# Designing a minibinder for a bacterial NADPH:quinone oxidoreductase

The surface covered by the binder has two parts: an exposed beta strand and a neighbouring helix near the C-terminus of the target, a bacterial NADPH:quinone oxidoreductase. Nonpolar side chains lie between them, with charged and polar groups around the rim. The binder is a 64-residue miniprotein.

Target sequence: MNSPLTQVGIIVGSIRKASYSRQLANALIDRAPAAWSCSIIEIHDLSMYNQDLDDNPPLPWTRFRQEVAASDAVLFVTPEYNRSIPGVLKNATDIGSRPSGQNVFNSKPAAIVSLTPYTGGGALANHALRQSIVYLNLAVMQQPEAYISEIDKIVDEHGKVTDIQADKLLRAFMKGFESWVKRIGS

Starting binder sequence: AEIELDDDGIVTVSTPRGSGRVIIRFDADDPELVEIFLDAFADDDDDDDSADDARELLALVRRR

Predicted starting complex, target first:
């Protein structure tokens, strides 16, 4: 019997189809270990969290919760909006944390990559997310940290990474994340 | 790549300025991460600077 593939859910902090965040997420998936099955967990259809709906959740909330629950690890790929994470990403984490006692993020290994078309690497969003999700009991990889500036020069319009040094660093980041997932998932 | 080691023992590896920046940071005292990045630099037959980057990372870590 072969070992099952590790299920890695990718949560992208943008709902635009052509976003740089999605392009980077696809590039990271392409650099994932062969033992992983990676998929983007969509957040575009998540209505704003409202506790009144926890007993009868909209189907997109149920789908999102099921996809995160089925994941062995989570990778967040987030742009920086107003020195923080996008509202759609905050909403997704709120939905996954509820109902009380049914937090789908609990104890999962996770990593974060932040990006910006500017300088600064999205570092404020990176650390705002770390603060936000600490209560969700995610085991977030502390190192390596990854910050991507001038993302428009790293990925092209088709999501390809052509710079050899950028390619190497992204592959090494994913190997670091693989090591973290093995360490936490024992 | 540009490789720096600070006084707190943190390695920063980044792509050169002017072509977009991928910036990675990790603890020089984590031997598994050091190995991962050394291997990343050693694995590319097509890159003219990879062997120099591997030697630089090793030299910085060993000087601690």
């Amino acid at each position: 019997m072969n070992s099952p593939l590790t299920q890695v859910g990718i949560i992208v902090g943008s709902i635009r189809k052509a976003s740089y965040s999605r392009q980077l997420a696809n590039a990271l998936i392409d650099r994932a270990p062969a033992a992983w099955s990676c998929s983007i967990i969509e957040i575009h259809d998540l209505s704003m969290y409202n506790q009144d709906l926890d007993d009868n959740p909209p189907l997109p909330w149920t789908r999102f919760r099921q996809e995160v629950a089925a994941s062995d690890a989570v990778l967040f790929v987030t742009p920086e909006y107003n020195r923080s994470i996008p509202g759609v990403l905050k909403n997704a984490t709120d939905i996954g944390s509820r109902p009380s006692g049914q937090n789908v993020f609990n104890s999962k290994p996770a990593a974060i990559v932040s990006l910006t078309p500017y300088t600064g690497g999205g570092a404020l969003a990176n650390h705002a997310l770390r603060q936000s999700i600490v209560y969700l009991n995610l085991a977030v990889m502390q190192q390596p940290e990854a910050y991507i500036s001038e993302i428009d020069k790293i990925v092209d319009e088709h999501g390809k990474v052509t710079d050899i040094q950028a390619d190497k660093l992204l592959r090494a980041f994913m190997k670091g994340f693989e090591s973290w997932v093995k360490r936490i998932g024992s | 790549a540009e490789i720096e080691l600070d006084d707190d023992g943190i390695v920063t590896v980044s792509t050169p300025r002017g072509s977009g920046r991928v910036i990675i940071r990790f603890d020089a005292d984590d031997p598994e991460l050091v190995e991962i990045f050394l291997d990343a630099f050693a694995d590319d037959d097509d890159d003219d600077d990879s062997a120099d980057d591997a030697r630089e990372l090793l030299a910085l870590v060993r000087r601690r």

The binder's third strand pairs with the target strand, with backbone hydrogen bonds from binder R21, I23 and R25 to target S149, Y147 and E145, respectively. The intervening binder residues, V22 and I24, face a hydrophobic patch around target L169. The binder's first helix lies against the target helix, and an acidic binder loop approaches target K168.

All structures and outcomes here are model predictions, untested by experiment. Each mutant is built from and compared with the baseline, meaning the best design so far. Replacements always refer to the binder.

## A1D, F41Q and S50P

I'd call A1D, F41Q and S50P together a heavy loser for predicted binding. In the baseline, the N-terminal A1 hydrogen-bonds through its backbone to target Q165, F41 in the first helix rests against target L169, and S50 in the second helix hydrogen-bonds to target K168. The mutant has no reliable docked structure. Glutamine gives up an aromatic surface, while proline removes a hydroxyl and can distort a helix, but neither can be singled out as the cause.

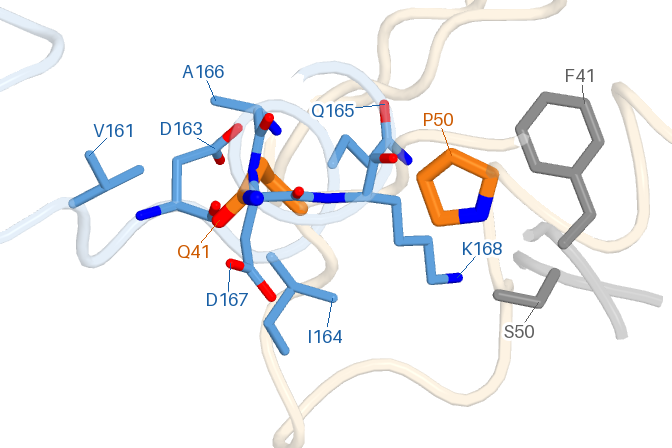
F41Q and S50P are overlaid on the baseline pose near target Q165 and K168, with old side chains gray, new ones orange and target residues blue. Dashes in these pictures mark polar contacts in a single prediction; some don't hold up in repeat predictions, and the text doesn't count them.

## R21I

Predicted binding after R21I is weaker. Isoleucine keeps the third strand's backbone pairing with target S149, still touches that residue, and also reaches target E150. Elsewhere, binder F41 loses contact with target L169. One possible reading is that a positive side chain suits the neighbourhood of the acidic E150 better than a hydrocarbon does, although the arginine shows no salt bridge.

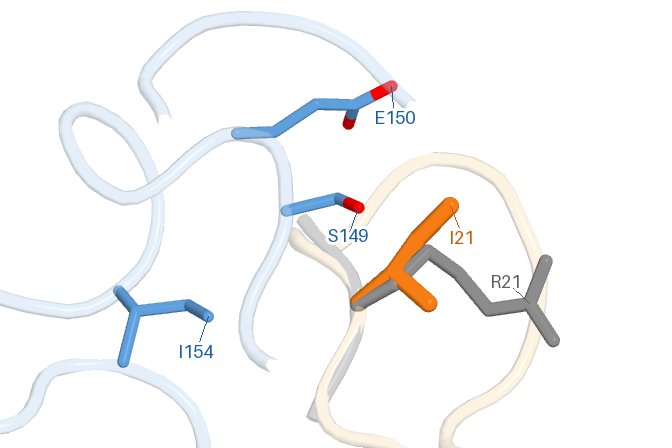
R21I is shown with target S149, E150 and I154.

## R25Y

Next to the baseline, the R25Y mutant is predicted to bind much worse. Arginine at this strand position pairs with target E145 through the backbone. Tyrosine preserves that pairing and adds contact with target E145 and Y147, so the contacts alone do not explain the decline. Removing a positive charge beside a glutamate may cost more than the ring supplies.

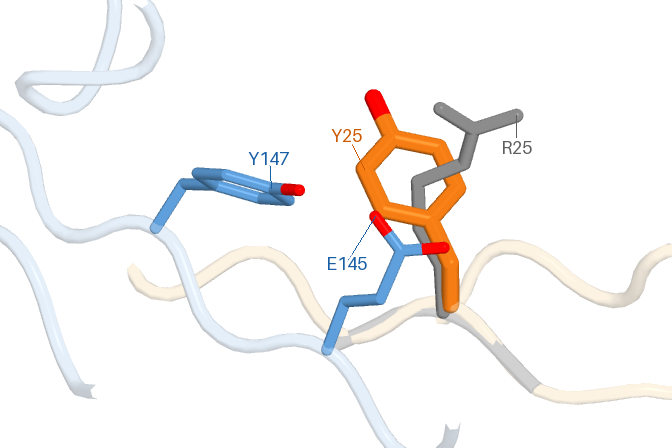
R25Y is shown with target E145 and Y147.

## R25L

The computed affinity of the R25L mutant comes out behind the baseline. Like tyrosine, leucine retains the backbone pairing and lies against target E145 and Y147, though its penalty is smaller. Aromatic and aliphatic side chains both add contact and both lose ground, which suggests that the charge or flexibility of arginine matters here.

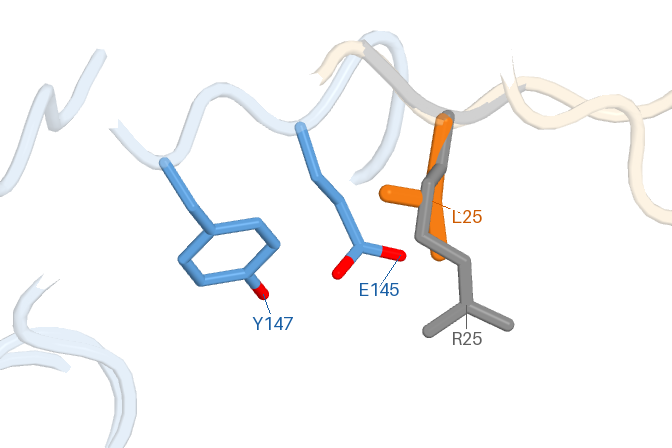
R25L is shown with target E145 and Y147.

## I23E

The expected effect of I23E on affinity is beneficial. Both the old and new residues pair with target Y147 through the backbone. Binder R25 now leans against Y147 too, while binder R21 loses its side contact with target S149 and binder D44 loses its packing and salt bridge with target K168.

These changes offer no clear explanation. Position 23 lies between R21 and R25 on the same face of the strand, so glutamate might help organize those arginines. I23E is carried into the baseline.

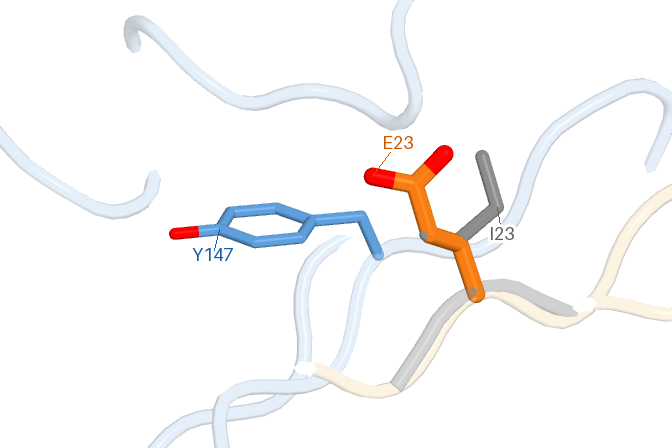
I23E is shown beside target Y147.

## E23K, I24V, D27M and D45N

For the mutant with E23K, I24V, D27M and D45N, the predicted verdict is a severely impaired binder. No dependable pose emerges. In the baseline, E23 pairs with target Y147, I24 nestles against target A146, L169 and F173, and the backbone of D27 bonds to target Q143. Loop residue D45 only grazes target I164 and K168. Placing lysine between arginines or shortening a side chain in the hydrophobic patch could each hurt, but their effects are not separated.

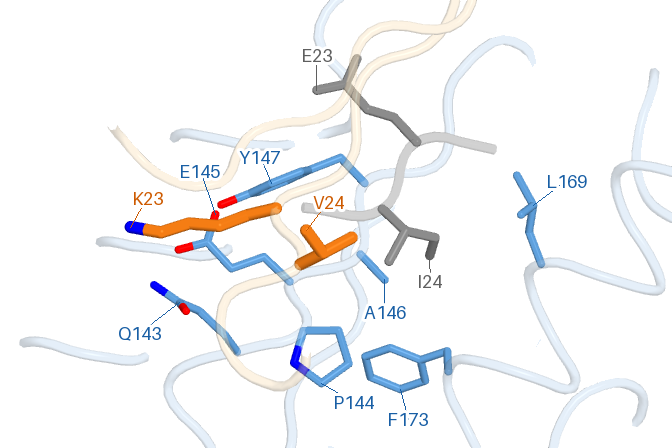
I24V and E23K are overlaid on the baseline pose near target A146, Y147, L169 and F173.

## S14T, G20L, A40V and F41L

I'd expect S14T, G20L, A40V and F41L together to be a big loser for binding. The original residues all make marginal contact: S14 in the second strand and F41 with target L169, loop residue G20 with the region around target E150 and I154, and A40 in the first helix with target K168 and A172. The mutant cannot be placed with confidence. Light contact need not mean spare room, and glycine may allow a loop shape that leucine resists.

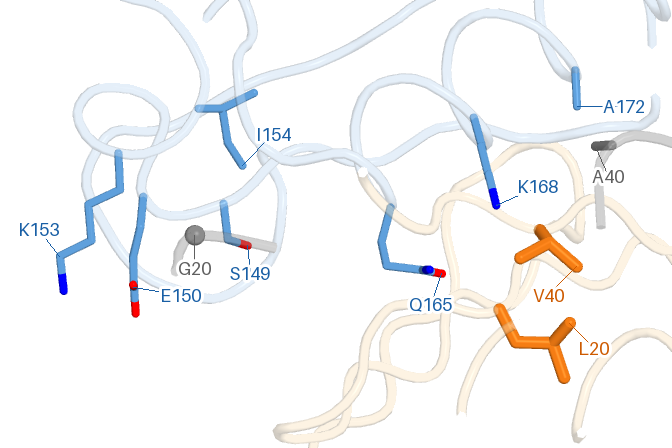
G20L and A40V are overlaid on the baseline pose near target E150, I154, K168 and A172.

## A40V

Modelled binding after A40V alone is far weaker. Alanine just brushes target K168 and A172, and with valine there is no trustworthy pose to inspect. Valine is bulkier and less favorable in a helix, so it may fit poorly among this baseline's side chains. This replacement is sufficient to cause a large decline, though that does not clear its companions in the previous mutant.

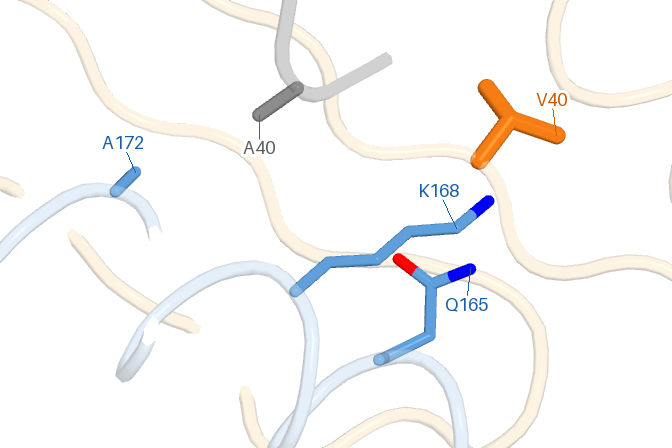
A40V is overlaid on the baseline pose near target Q165, K168 and A172.

## E4S, I24L, A40V and F41L

Compared with the baseline, the mutant with E4S, I24L, A40V and F41L is predicted to bind better. Position 4, in the first strand, makes no lasting target contact before or after. L24 meets target A146, L169 and F173, just as isoleucine does. V40 now sits against target K168, A172 and K175, while position 41 shifts its light contact from target L169 to K168. Binder F37 gains target P144 and loses L169, and binder I36 loses target A172.

The lesson is that context matters. Valine is costly alone, and also with F41L alongside S14T and G20L, yet it is accommodated here. Repacking around L24 and L41 may make room for it, but no single replacement can claim the gain. All four are carried forward.

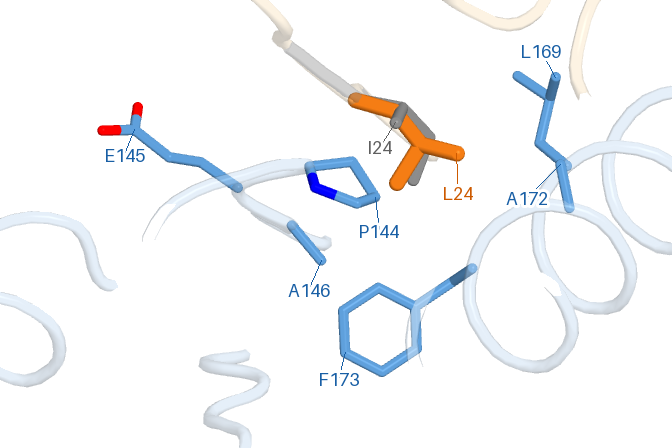
I24L is shown with target A146, L169, F173 and their neighbours.

## R21N, L24N, E32D and D44Y

With R21N, L24N, E32D and D44Y, predicted affinity falls far behind the baseline. N21 keeps the pairing with target S149. N24 hydrogen-bonds to the backbone of target E145 but gives up leucine's contacts with A146, L169 and F173. In the first helix, E32 hydrogen-bonds to target S179 and forms a salt bridge with target R183, whereas the shorter D32 only skims R183. Y44 loses the loop's faint contact with target I164 and K168. Lost hydrophobic packing and lost polar reach are both plausible causes.

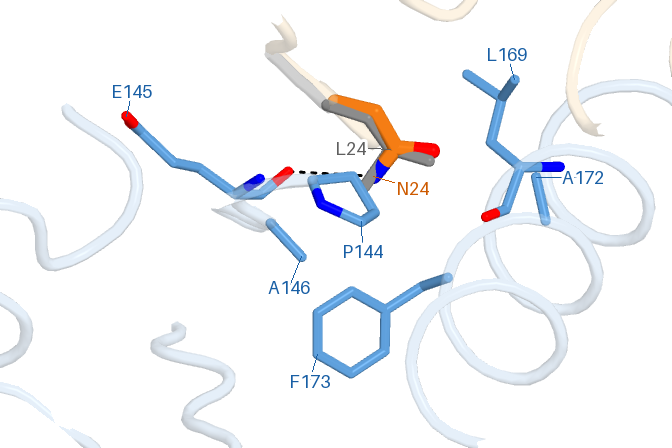
L24N is shown with target E145, A146, L169 and F173.

## F26W, D43M, D44E and S50Y

The modelled effect of F26W, D43M, D44E and S50Y on affinity is detrimental. At the end of the third strand, tryptophan covers target P144 as phenylalanine does. E44 remains marginally near target K168, and Y50 loses serine's slight contact with it. The clearest change is in the loop, where uncharged M43 cannot keep aspartate's salt bridge to target R171. That loss may contribute, though it is not isolated.

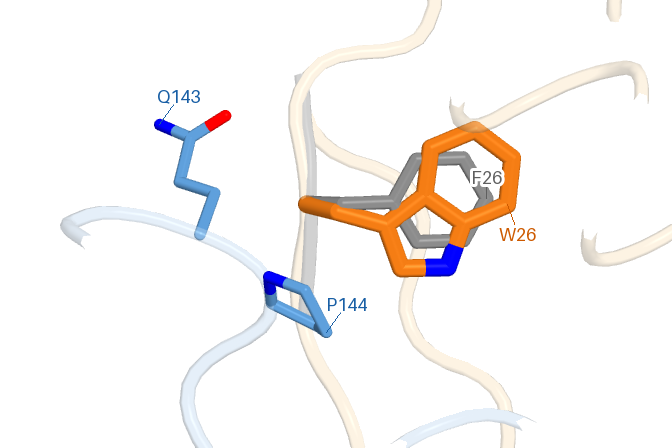
F26W is shown with target Q143 and P144.

## A1L, R25H and I36D

The mutant with A1L, R25H and I36D is judged an impaired binder in the predictions. L1 trades a backbone hydrogen bond to target Q165 for packing against Q165 and L169. H25 retains arginine's contacts with target E145 and Y147, but is usually uncharged. In the first helix, D36 stays against target K175 and hydrogen-bonds to target S179, while binder E32 loses its own bond to that serine. Binder V40 gains contact with target R171 as binder D43 loses its salt bridge there. The new contacts appear not to compensate for what is given up.

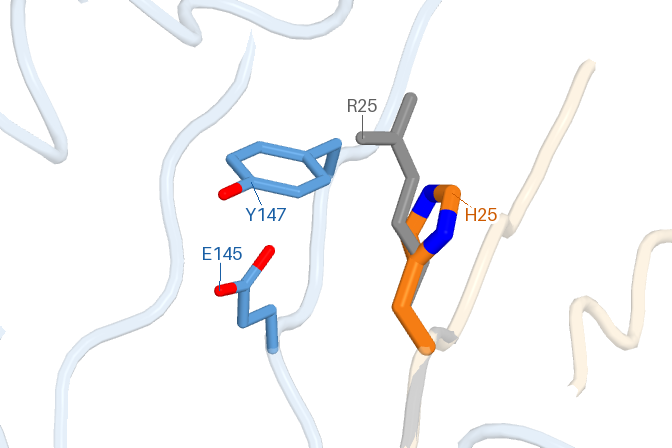
R25H is shown with target E145 and Y147.

## T15V, R25S, D44Q and S50L

I'd call T15V, R25S, D44Q and S50L a major predicted loser for binding. In the baseline, loop residue T15 rests on target Q165 and A166, R25 meets target E145 and Y147, and D44 and S50 sit at the fringe of target K168. The mutant yields no credible pose, so the cause is unresolved. It removes both the R25 charge and a negative loop charge, and the result is consistent with the earlier declines at position 25.

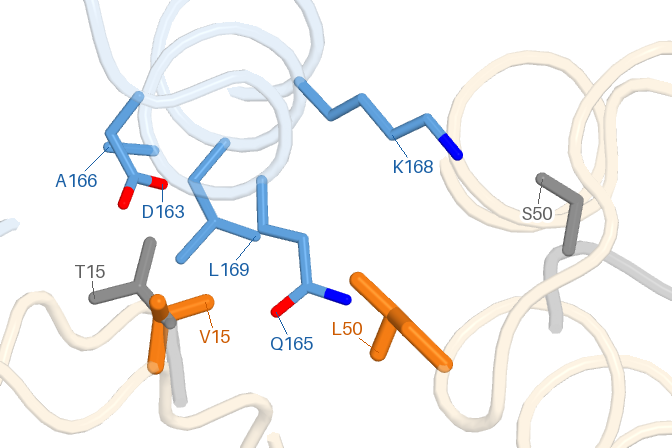
T15V and S50L are overlaid on the baseline pose near target Q165, A166 and K168.

## E32W, D43A and D53Y

Binding after E32W, D43A and D53Y is expected to be much weaker. W32 has no persistent target contact, giving up glutamate's bonds to target S179 and R183. A43 loses the salt bridge to target R171 and merely brushes K168. In the second helix, Y53 loses aspartate's glancing contact with target Q165. Every replacement removes a negative charge, which probably suits the basic target helix poorly.

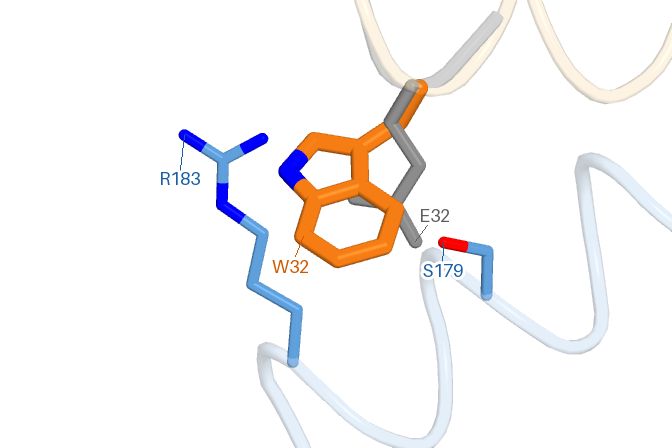
E32W is shown with target S179 and R183.

## S19T, R21K, E32Y and L41I

Against the baseline, the mutant with S19T, R21K, E32Y and L41I is modelled to bind far worse. Loop residue T19 makes firmer contact with target D163 than serine does, K21 keeps the pairing with target S149, and position 41 goes from grazing target K168 to bonding with it through the backbone. Y32, however, only skims target R183 and loses the bond to S179. Position 32 is again a suspect, though it never changes alone.

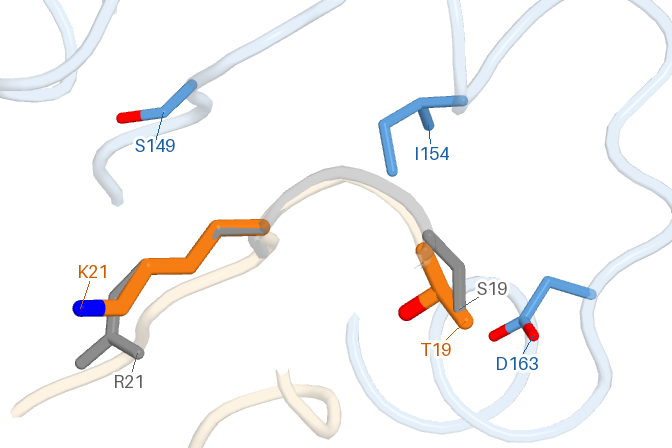
R21K and S19T are shown with target S149, I154 and D163.

## I10M, D27P and D46G

The predicted affinity of the mutant with I10M, D27P and D46G comes out ahead of the baseline. In the second strand, M10 just reaches target Q143 and E145, where isoleucine has no steady contact. P27 exchanges a backbone hydrogen bond to target Q143 for packing against it. Loop residue G46 comes lightly into contact with target I164. Binder R25 now also lies against target E145, and binder D45 gains a salt bridge to target R171, despite approaching the like-charged target D167.

Proline may steady the end of the strand, and glycine may let the acidic loop settle differently, but their contributions are not separated. All three replacements are kept.

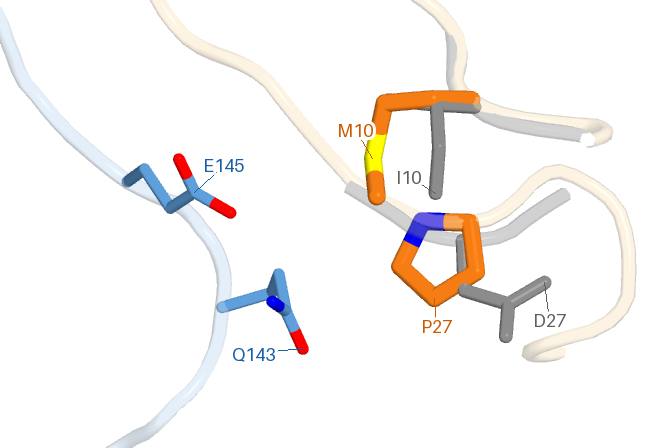
D27P and I10M are shown with target Q143 and E145.

## The resulting design

The best design overall carries E4S, I10M, I23E, I24L, D27P, A40V, F41L and D46G. It is predicted to bind far better than the starting design, and its interface is modelled with confidence.

Final binder sequence: AEISLDDDGMVTVSTPRGSGRVELRFPADDPELVEIFLDVLADDDGDDDSADDARELLALVRRR

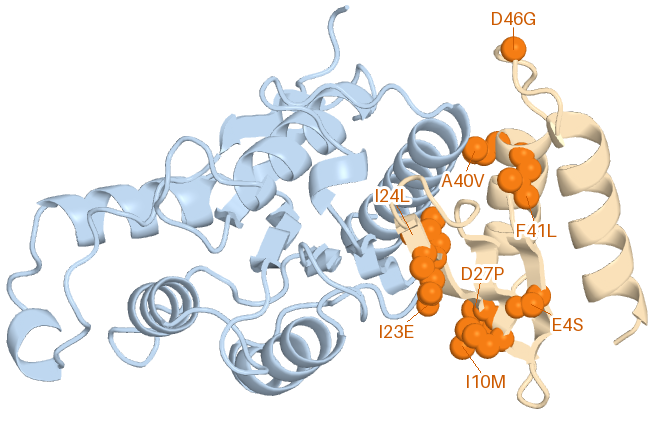
The whole final complex is shown with the target pale blue, the binder pale orange and side chains that differ from the start as orange spheres.

## What this target wants from a binder

The predictions favor a strand that pairs with target E145, Y147 and S149 through binder positions 25, 23 and 21. Single replacements support arginine at 21 and 25 and glutamate at 23. Hydrophobic substitutes for either arginine fare worse, even when they add contact.

The nonpolar centre of the modelled interface uses binder V13, V22 and L24 around target L169, with F26, L33 and F37 over target P144. V40 fits against target A172 in the final design, but is favored only with accompanying replacements.

At the rim, the predictions favor acidic side chains: binder E32 for target S179 and R183, D43 and D45 for target R171, and D47 for target K168. They argue against a polar residue at 24, a shorter or aromatic residue at 32, and loss of the charge at 43, although these warnings all come from combined replacements.